User: The target is dihydrofolate reductase from Lapidilactobacillus concavus: MDETMLSYIWAEDRTGVIGDRGRLPWHLPTEMHHFTVLTTGHPIIMGARTFRSFPKGPLPNRRNLVLTHQPAHLLGQGIEVIHDVESIYRMIDAEPAEEFFVIGGNSLFESLLPLVDKLYQTQIDHDYRGDVRMIPIPWNQFELVRQRQLPADGQTPALTFNEYRRIKGKSKVEL

The starting binder is a nanobody: QVQLVESGGGLVQPGRSLRLSCAASGYRKIFLYMAWYRQAPGKQRELVASIVVLGSTDYADSVKGRFTISRDNGKNTVYLQMNSLKPEDTAVYYCNVGVGRYWGQGTQVTVSS

The two are predicted to dock like this:
């Protein structure tokens, strides 16, 4: 059937914060588990800054695709380096059964926005210090298809896991 | 099942123009990357031009300034406008999508006095 080819996944606080000084401003194992469950077994696409924020290098059990101008050997082992957005288009076309997840940062989110089929948004019910906020999403082009809410639990603020699908005919790619 | 229908080839004199088209059907909504290749007798198949869904293009050095690739996303169709044709452009031209997974049957372009 119709297969989702490109998805975004991110978590943001009440004000849209997604990062601070090159790192996540939070440590939320439940949110990390949600991210892991959705992305394991799928290729993940990220910029070099996002990759460098991983303290243990590439995320296991997922193809780590890093968009950068740097040669592959400078970023270590266990990744696939891509040098331009055009290569992402070719990978998607070459692997029609795969769901590719864009995990950040904002320039990559902006570049691929016309193509994205599905949005996995985590809303964190807390205010964090942050210097990076998620890009504006054209929400009128997407419909909510699944929502799961977890109430606050001592150490973890309330979390809302939203899944949106692009409404048919709302992308230049889907004319 | 993906199908590619190529058209527009033929026999022309040097300096003239041809326009190739290739319509893709039978699969997902649209291919994100589309390309034209060519193969002259006794030579390997070579990339001529490529175009991505948002319009960025790339060309072989031998055709820059003479050939223009374009696409119509609504028809899932890619075009190759070939101007100022030379005898060395003589080849079978192939449409390619899916990064080598799907090829058209080819259309002959012959440039001869």
């Amino acid at each position: 059937m119709d297969e989702t080819m490109l998805s975004y996944i991110w978590a943001e606080d009440r004000t849209g914060v997604i990062g601070d000084r090159g790192r996540l401003p939070w440590h939320l194992p439940t949110e990390m588990h949600h991210f892991t469950v959705l992305t394991t077994g799928h290729p993940i696409i990220m910029g070099a800054r996002t990759f460098r924020s991983f303290p243990k290098g590439p995320l296991p059990n997922r193809r780590n695709l890093v968009l950068t101008h740097q040669p592959a050997h400078l970023l270590g082992q266990g990744i696939e380096v891509i040098h331009d957005v055009e290569s992402i288009y070719r990978m998607i076309d070459a692997e029609p059964a795969e769901e590719f997840f864009v995990i950040g940062g904002n320039s990559l989110f902006e570049s691929l926005l016309p193509l994205v089929d599905k949005l996995y948004q985590t809303q964190i019910d807390h205010d964090y210090r942050g210097d990076v906020r998620m890009i504006p999403i054209p929400w009128n082009q997407f419909e909510l298809v699944r929502q799961r809410q977890l109430p606050a639990d001592g150490q973890t603020p309330a979390l809302t896991f939203n899944e949106y699908r692009r409404i048919k005919g709302k992308s230049k790619v889907e004319l | 099942q993906v199908q590619l229908v190529e058209s527009g080839g033929g026999l022309v004199q040097p300096g003239r123009s041809l326009r190739l088209s290739c319509a893709a059907s039978g699969y997902r909504k649209i291919f994100l990357y589309m390309a034209w290749y060519r193969q002259a007798p006794g030579k390997q198949r070579e990339l001529v031009a490529s175009i991505v869904v948002l319009g960025s293009t790339d060309y072989a050095d031998s055709v820059k300034g003479r050939f223009t690739i374009s696409r119509d996303n609504g028809k899932n169709t890619v075009y190759l406008q070939m101007n100022s044709l030379k005898p060395e452009d003589t080849a079978v031209y192939y449409c390619n999508v899916g990064v080598g997974r799907y090829w058209g049957q080819g259309t002959q372009v012959t440039v001869s006095s």

Where does it sit?

Model: It lies against the target helix carrying E86, Y89, R90, I92 and D93, and reaches nearby L115 and the C-terminal tail. All structures and binding outcomes here are computed predictions, not measurements. Numbering is sequential along each chain, not by an antibody scheme.

User: The first step makes Y33I and V52M in the binder. What happens?

Model: Y33, in CDR1, touches target R90 and hydrogen bonds through its backbone to D93, while V52, in CDR2, meets E86 and Y89. The pair is predicted to boost binding, so this becomes the parent, the design that subsequent substitutions build on. Those contacts persist, and I33 adds target Y89. Better nonpolar packing along the helix may explain the gain, though neither substitution is isolated.

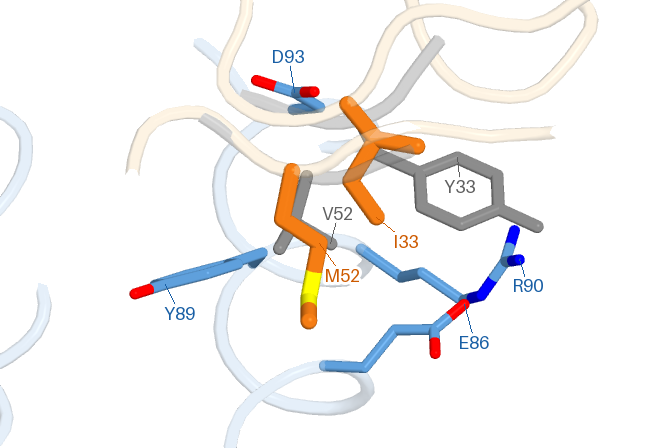
Y33I and V52M beside target E86, Y89, R90 and D93, with old side chains gray, new ones orange and target residues blue. Dashes in these pictures mark polar contacts in a single prediction; the text follows the consensus of the predictions, so the two can differ.

User: What about I33L with L54K?

Model: In the parent, I33 rests on target Y89 and R90, and L54 on P114. This step is predicted to be strongly deleterious, and the parent stays. No reliable pose emerges. Altered branching at 33 or a charge beside the target proline could be responsible.

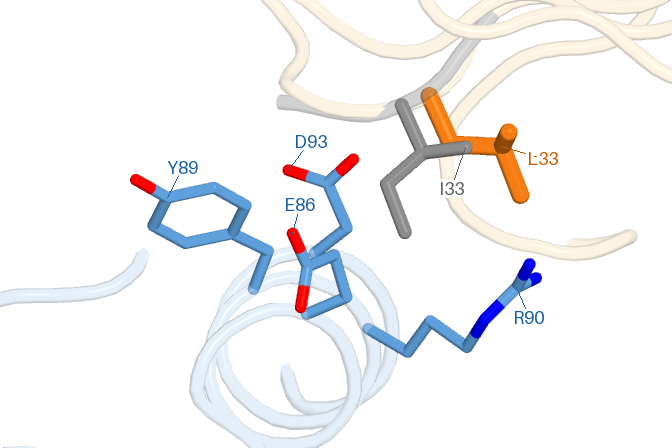
I33L near target E86, Y89, R90 and D93.

User: And V53R?

Model: V53, in CDR2, nestles among target Y89, L115 and V173. Arginine is predicted to diminish binding sharply and is dropped. The variant cannot be placed with confidence, but a long, charged side chain probably suits this hydrophobic patch poorly.

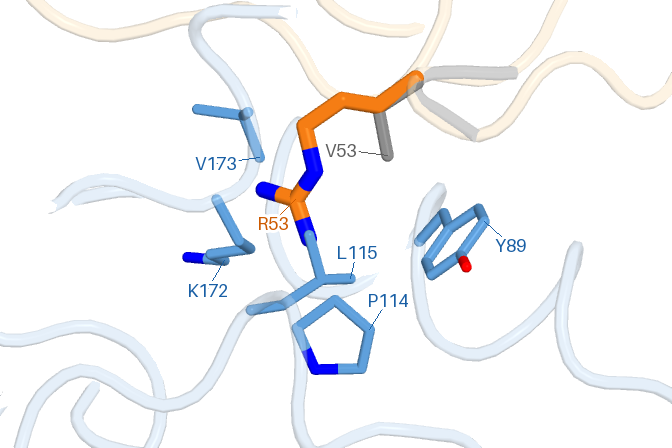
V53R overlaid on the parent's pose, near target Y89, L115 and V173.

User: What does F31M do?

Model: F31, in CDR1, only grazes target D93. The substitution is predicted to be deleterious, so phenylalanine stays. Methionine grazes D93 too, but binder V99 and R101 lose their contacts with it, and R28 leaves target E3. The ring may help by shaping the binder's loops.

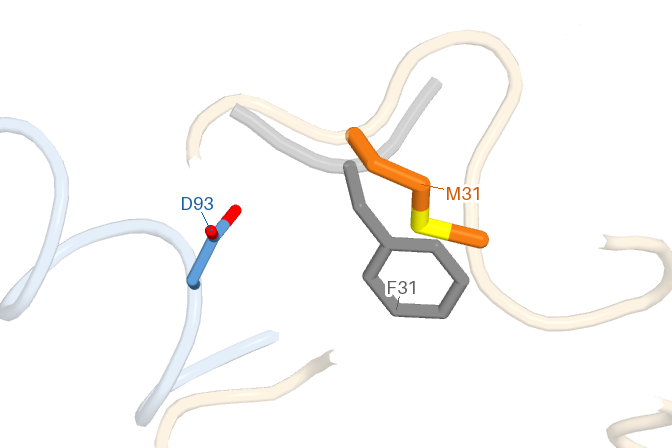
F31M beside target D93.

User: How do L32F and V99Q fare together?

Model: L32, in CDR1, touches target Y89, I92, D93 and L115, while V99, in CDR3, touches R90, D93 and A94. The predicted effect is neutral, leaving the parent unchanged. F32 keeps the hydrophobic partners and the backbone bond to D93, whereas Q99 keeps only R90. The two might offset each other, or each might matter little.

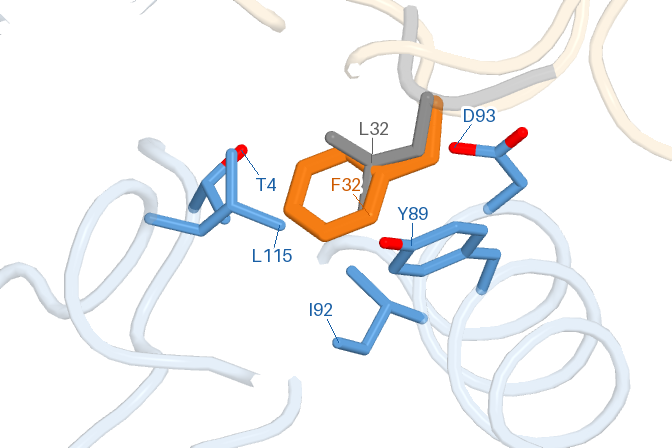
L32F among target Y89, I92, D93 and L115.

User: What about R28K?

Model: R28, in CDR1, forms a salt bridge with target E3. Lysine is predicted to be beneficial and is carried forward. K28 still touches E3, but without the salt bridge, and binder R101 loses its hold on target A94. These contacts do not explain the gain.

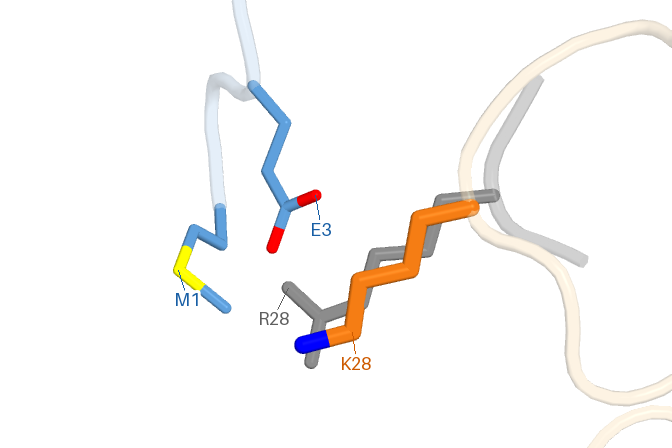
R28K near target M1 and E3.

User: The next step pairs I30P with L54F. What follows?

Model: I30, in CDR1, touches L175 in the target's tail, and L54 touches P114. Together the substitutions are predicted to diminish binding, and neither is kept. P30 meets target V173 instead, and F54 adds Y89, L115 and V173, but binder V53 loses L115 and K29 loses E3. The ring may crowd its neighbor, or proline may distort the loop.

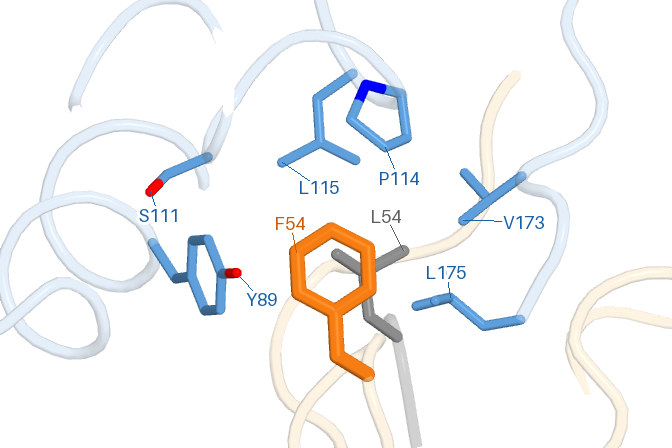
L54F among target Y89, P114, L115 and V173.

User: And G98N?

Model: G98, in CDR3, makes only glancing contact with target D93. Asparagine is predicted to be highly deleterious, so glycine remains. There is no trustworthy pose to inspect, but the position may lack room for a side chain or need glycine's backbone freedom.

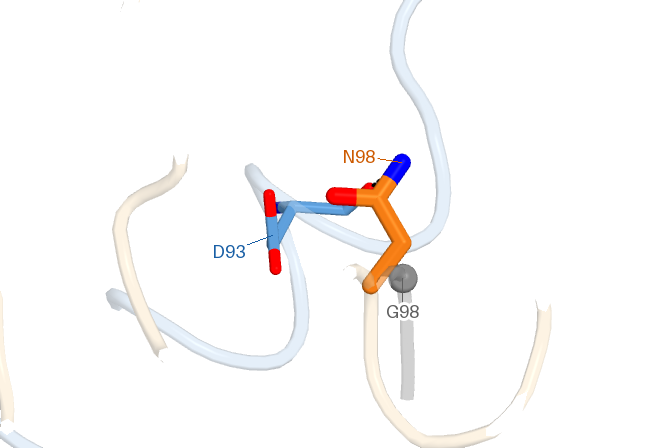
G98N beside target D93.

User: What happens with L32D?

Model: L32 lies against target Y89, I92 and L115, with its backbone bonded to D93. Aspartate is predicted to diminish binding greatly and is discarded. The binder finds no dependable placement, plausibly because a carboxylate would be buried among nonpolar groups and next to another acid.

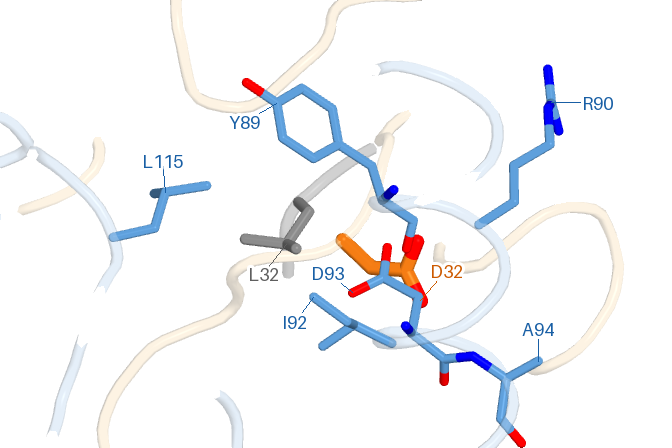
L32D overlaid on the parent's pose, near target Y89, I92, D93 and L115.

User: How about Y27H?

Model: Y27, in CDR1, lightly brushes target D93 and P96. Histidine is predicted to be deleterious, and the parent stands. H27 has no lasting target contact, and binder R101 loses its hydrogen bond to the D93 backbone. The larger tyrosine may brace this edge of the interface.

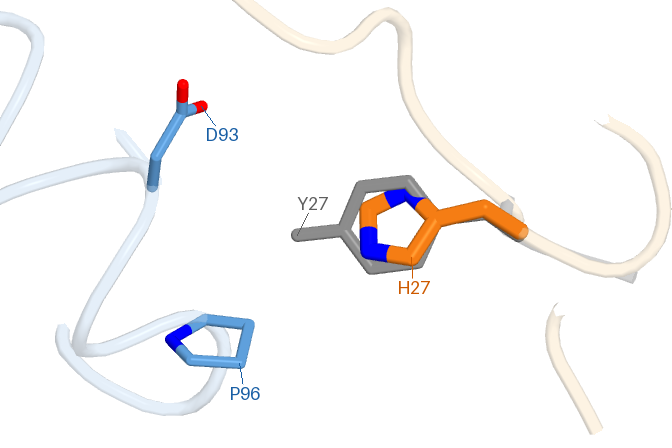
Y27H near target D93 and P96.

User: What if L32F comes with D58K?

Model: L32 occupies the patch formed by target Y89, I92 and L115, while D58, in CDR2, has no stable partner on the target. This pair is predicted to boost binding and gives the new parent. F32 keeps that patch and reaches target M5, K58 forms a salt bridge with E86, and binder L54 gains L115. Fuller packing and complementary charge may both help. The neutral step containing L32F hints that K58 matters, but neither substitution appears alone.

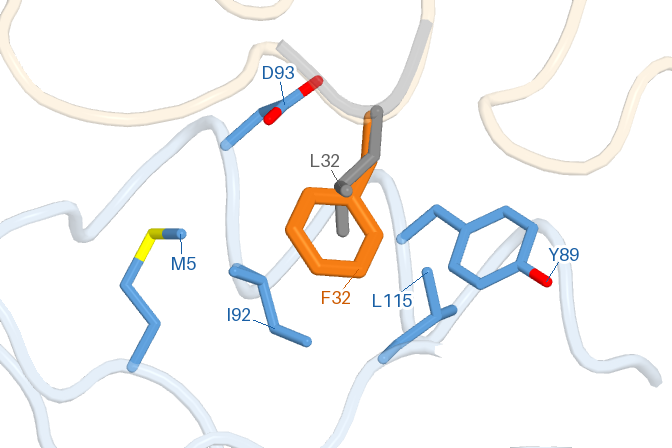
L32F among target M5, Y89, I92, D93 and L115.

User: What about K29Y with I33R?

Model: K29, in CDR1, touches target E3 and M5 and hydrogen bonds to the P96 backbone, while I33 leans on Y89 and R90. The prediction is strongly deleterious, so both are rejected. No convincing pose results. Arginine might be repelled by target R90, though its effect cannot be separated from that of K29Y.

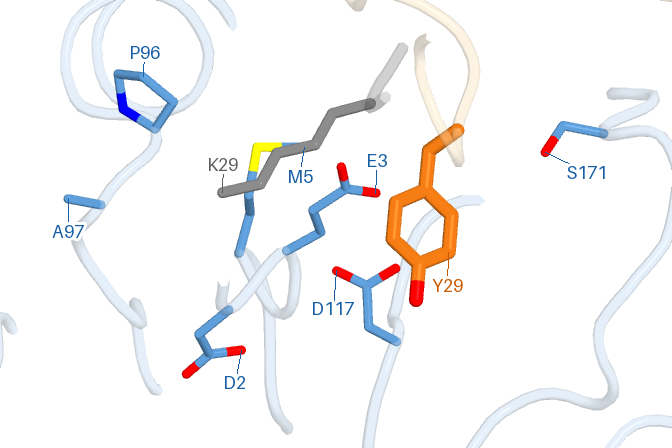
K29Y near target E3, M5 and P96.

User: And I33V with V99I?

Model: I33 spans target Y89 and R90, and V99 touches R90 and D93. These substitutions are predicted to diminish binding and are not retained. I99 keeps the same partners, but V33 loses R90, suggesting that valine is too short. A cost from I99 also remains possible.

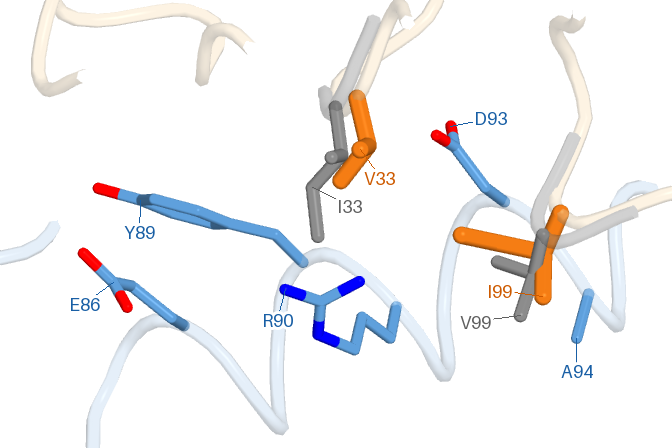
I33V and V99I beside target Y89, R90 and D93.

User: What does K28M do?

Model: In this parent, K28 scarcely reaches target E3. Methionine is predicted to be neutral, and lysine stays. M28 makes the same faint contact, while binder I30 loses target V173. A positive charge at 28 therefore seems dispensable.

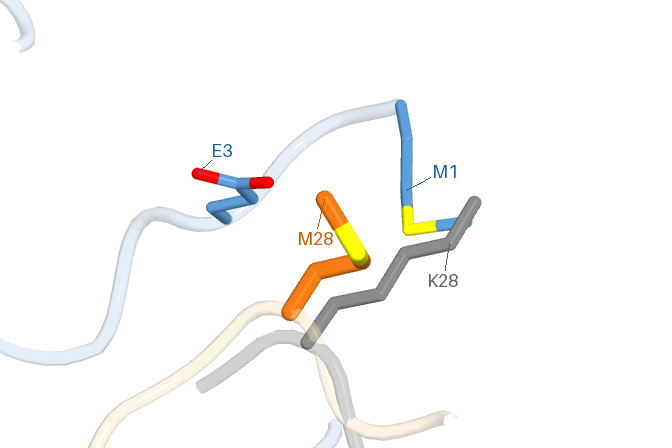
K28M near target M1 and E3.

User: How do F32V and R101Y fare?

Model: F32 contacts target M5, Y89, I92 and L115, while R101, in CDR3, touches P96 and bonds to the D93 backbone. Predicted binding is sharply diminished, so the parent holds. The pose is too uncertain to read. Valine may underfill the hydrophobic patch, and tyrosine may fail to replace arginine's hydrogen bond.

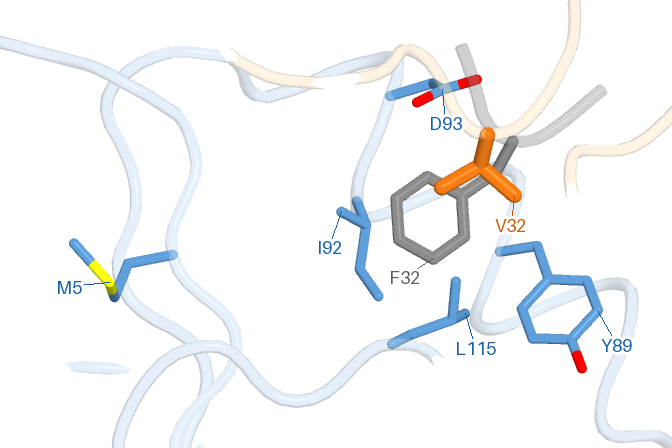
F32V among target M5, Y89, I92, D93 and L115.

User: What about Y27F with I30F?

Model: Y27 rests on target P96, and I30 on V173 and L175. The step is predicted to be deleterious and is set aside. F27 loses steady contact, F30 shifts to target K172, and binder R101 loses its bond to D93. Binder K29 gives up E3 and bonds to the I92 backbone. Either the missing hydroxyl or the added bulk could be rearranging CDR1.

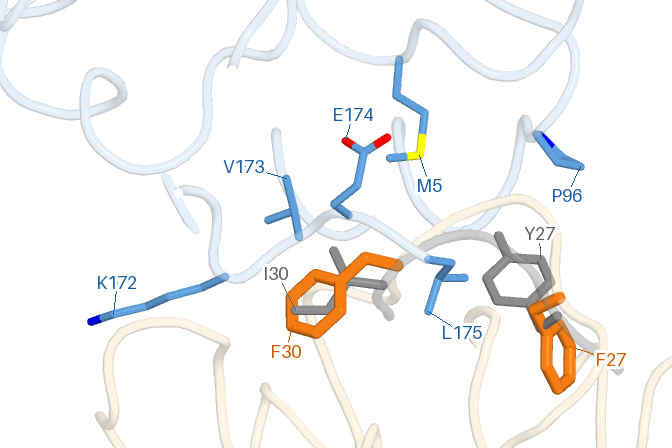
I30F and Y27F near target P96, K172, V173 and L175.

User: And I33Y alone?

Model: I33 lies across target Y89 and R90 and bonds through its backbone to D93. Restoring the starting tyrosine is predicted to diminish binding severely, so isoleucine stays. Y33 keeps the backbone bond but loses the packing on both residues, and binder V99 loses D93. The ring probably cannot settle against the helix as isoleucine does.

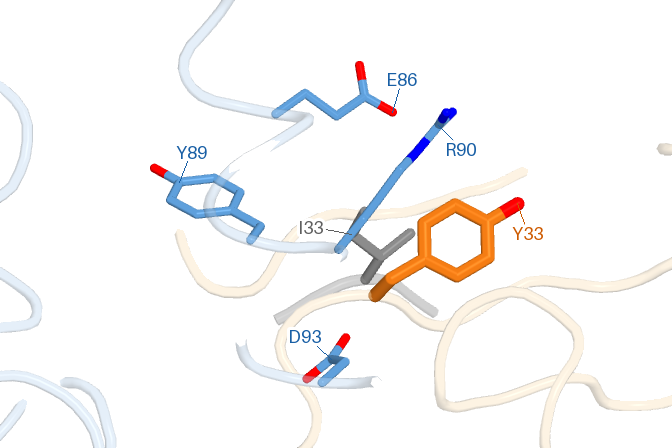
I33Y beside target E86, Y89, R90 and D93.

User: What if K29Y accompanies I33Y?

Model: K29 engages target E3, M5 and the P96 backbone, and I33 engages Y89 and R90. The combination is predicted to be strongly deleterious and is not adopted. Y29 preserves lysine's contacts and adds packing against P96, but Y33 again retains only its backbone bond. I33Y alone could account for the loss, and K29Y does not rescue it.

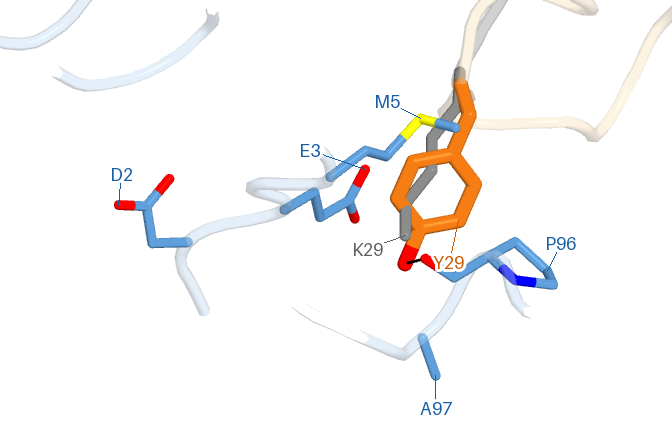
K29Y near target D2, E3, M5, P96 and A97.

User: Which design comes out best?

Model: The one carrying R28K, L32F, Y33I, V52M and D58K, which has a confidently modelled interface and is predicted to bind far better than the start: QVQLVESGGGLVQPGRSLRLSCAASGYKKIFFIMAWYRQAPGKQRELVASIMVLGSTKYADSVKGRFTISRDNGKNTVYLQMNSLKPEDTAVYYCNVGVGRYWGQGTQVTVSS

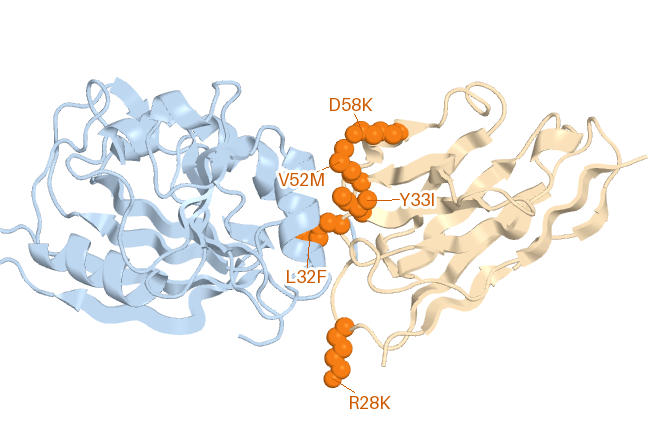
The whole final complex, with the target pale blue, the binder pale orange and side chains that differ from the start as orange spheres.

User: What does this target want from a binder?

Model: The predictions favor a closely fitted hydrophobic core around target Y89, with backbone hydrogen bonds from binder positions 32 and 33 to D93. That means phenylalanine or leucine at 32, isoleucine at 33, and nonpolar CDR2 residues such as M52, V53 and L54. At the rim, the favored design pairs K58 with target E86 and R101 with the D93 backbone, though neither is examined alone. Y27, F31 and G98 appear worth keeping despite their sparse contacts, while 28 accepts lysine or methionine.

The predictions disfavor charge in the core, as with aspartate at 32 or arginine at 53, along with tyrosine at 33 and asparagine at 98. Even leucine and valine at 33 call for caution, since both appear in pairs predicted to diminish binding.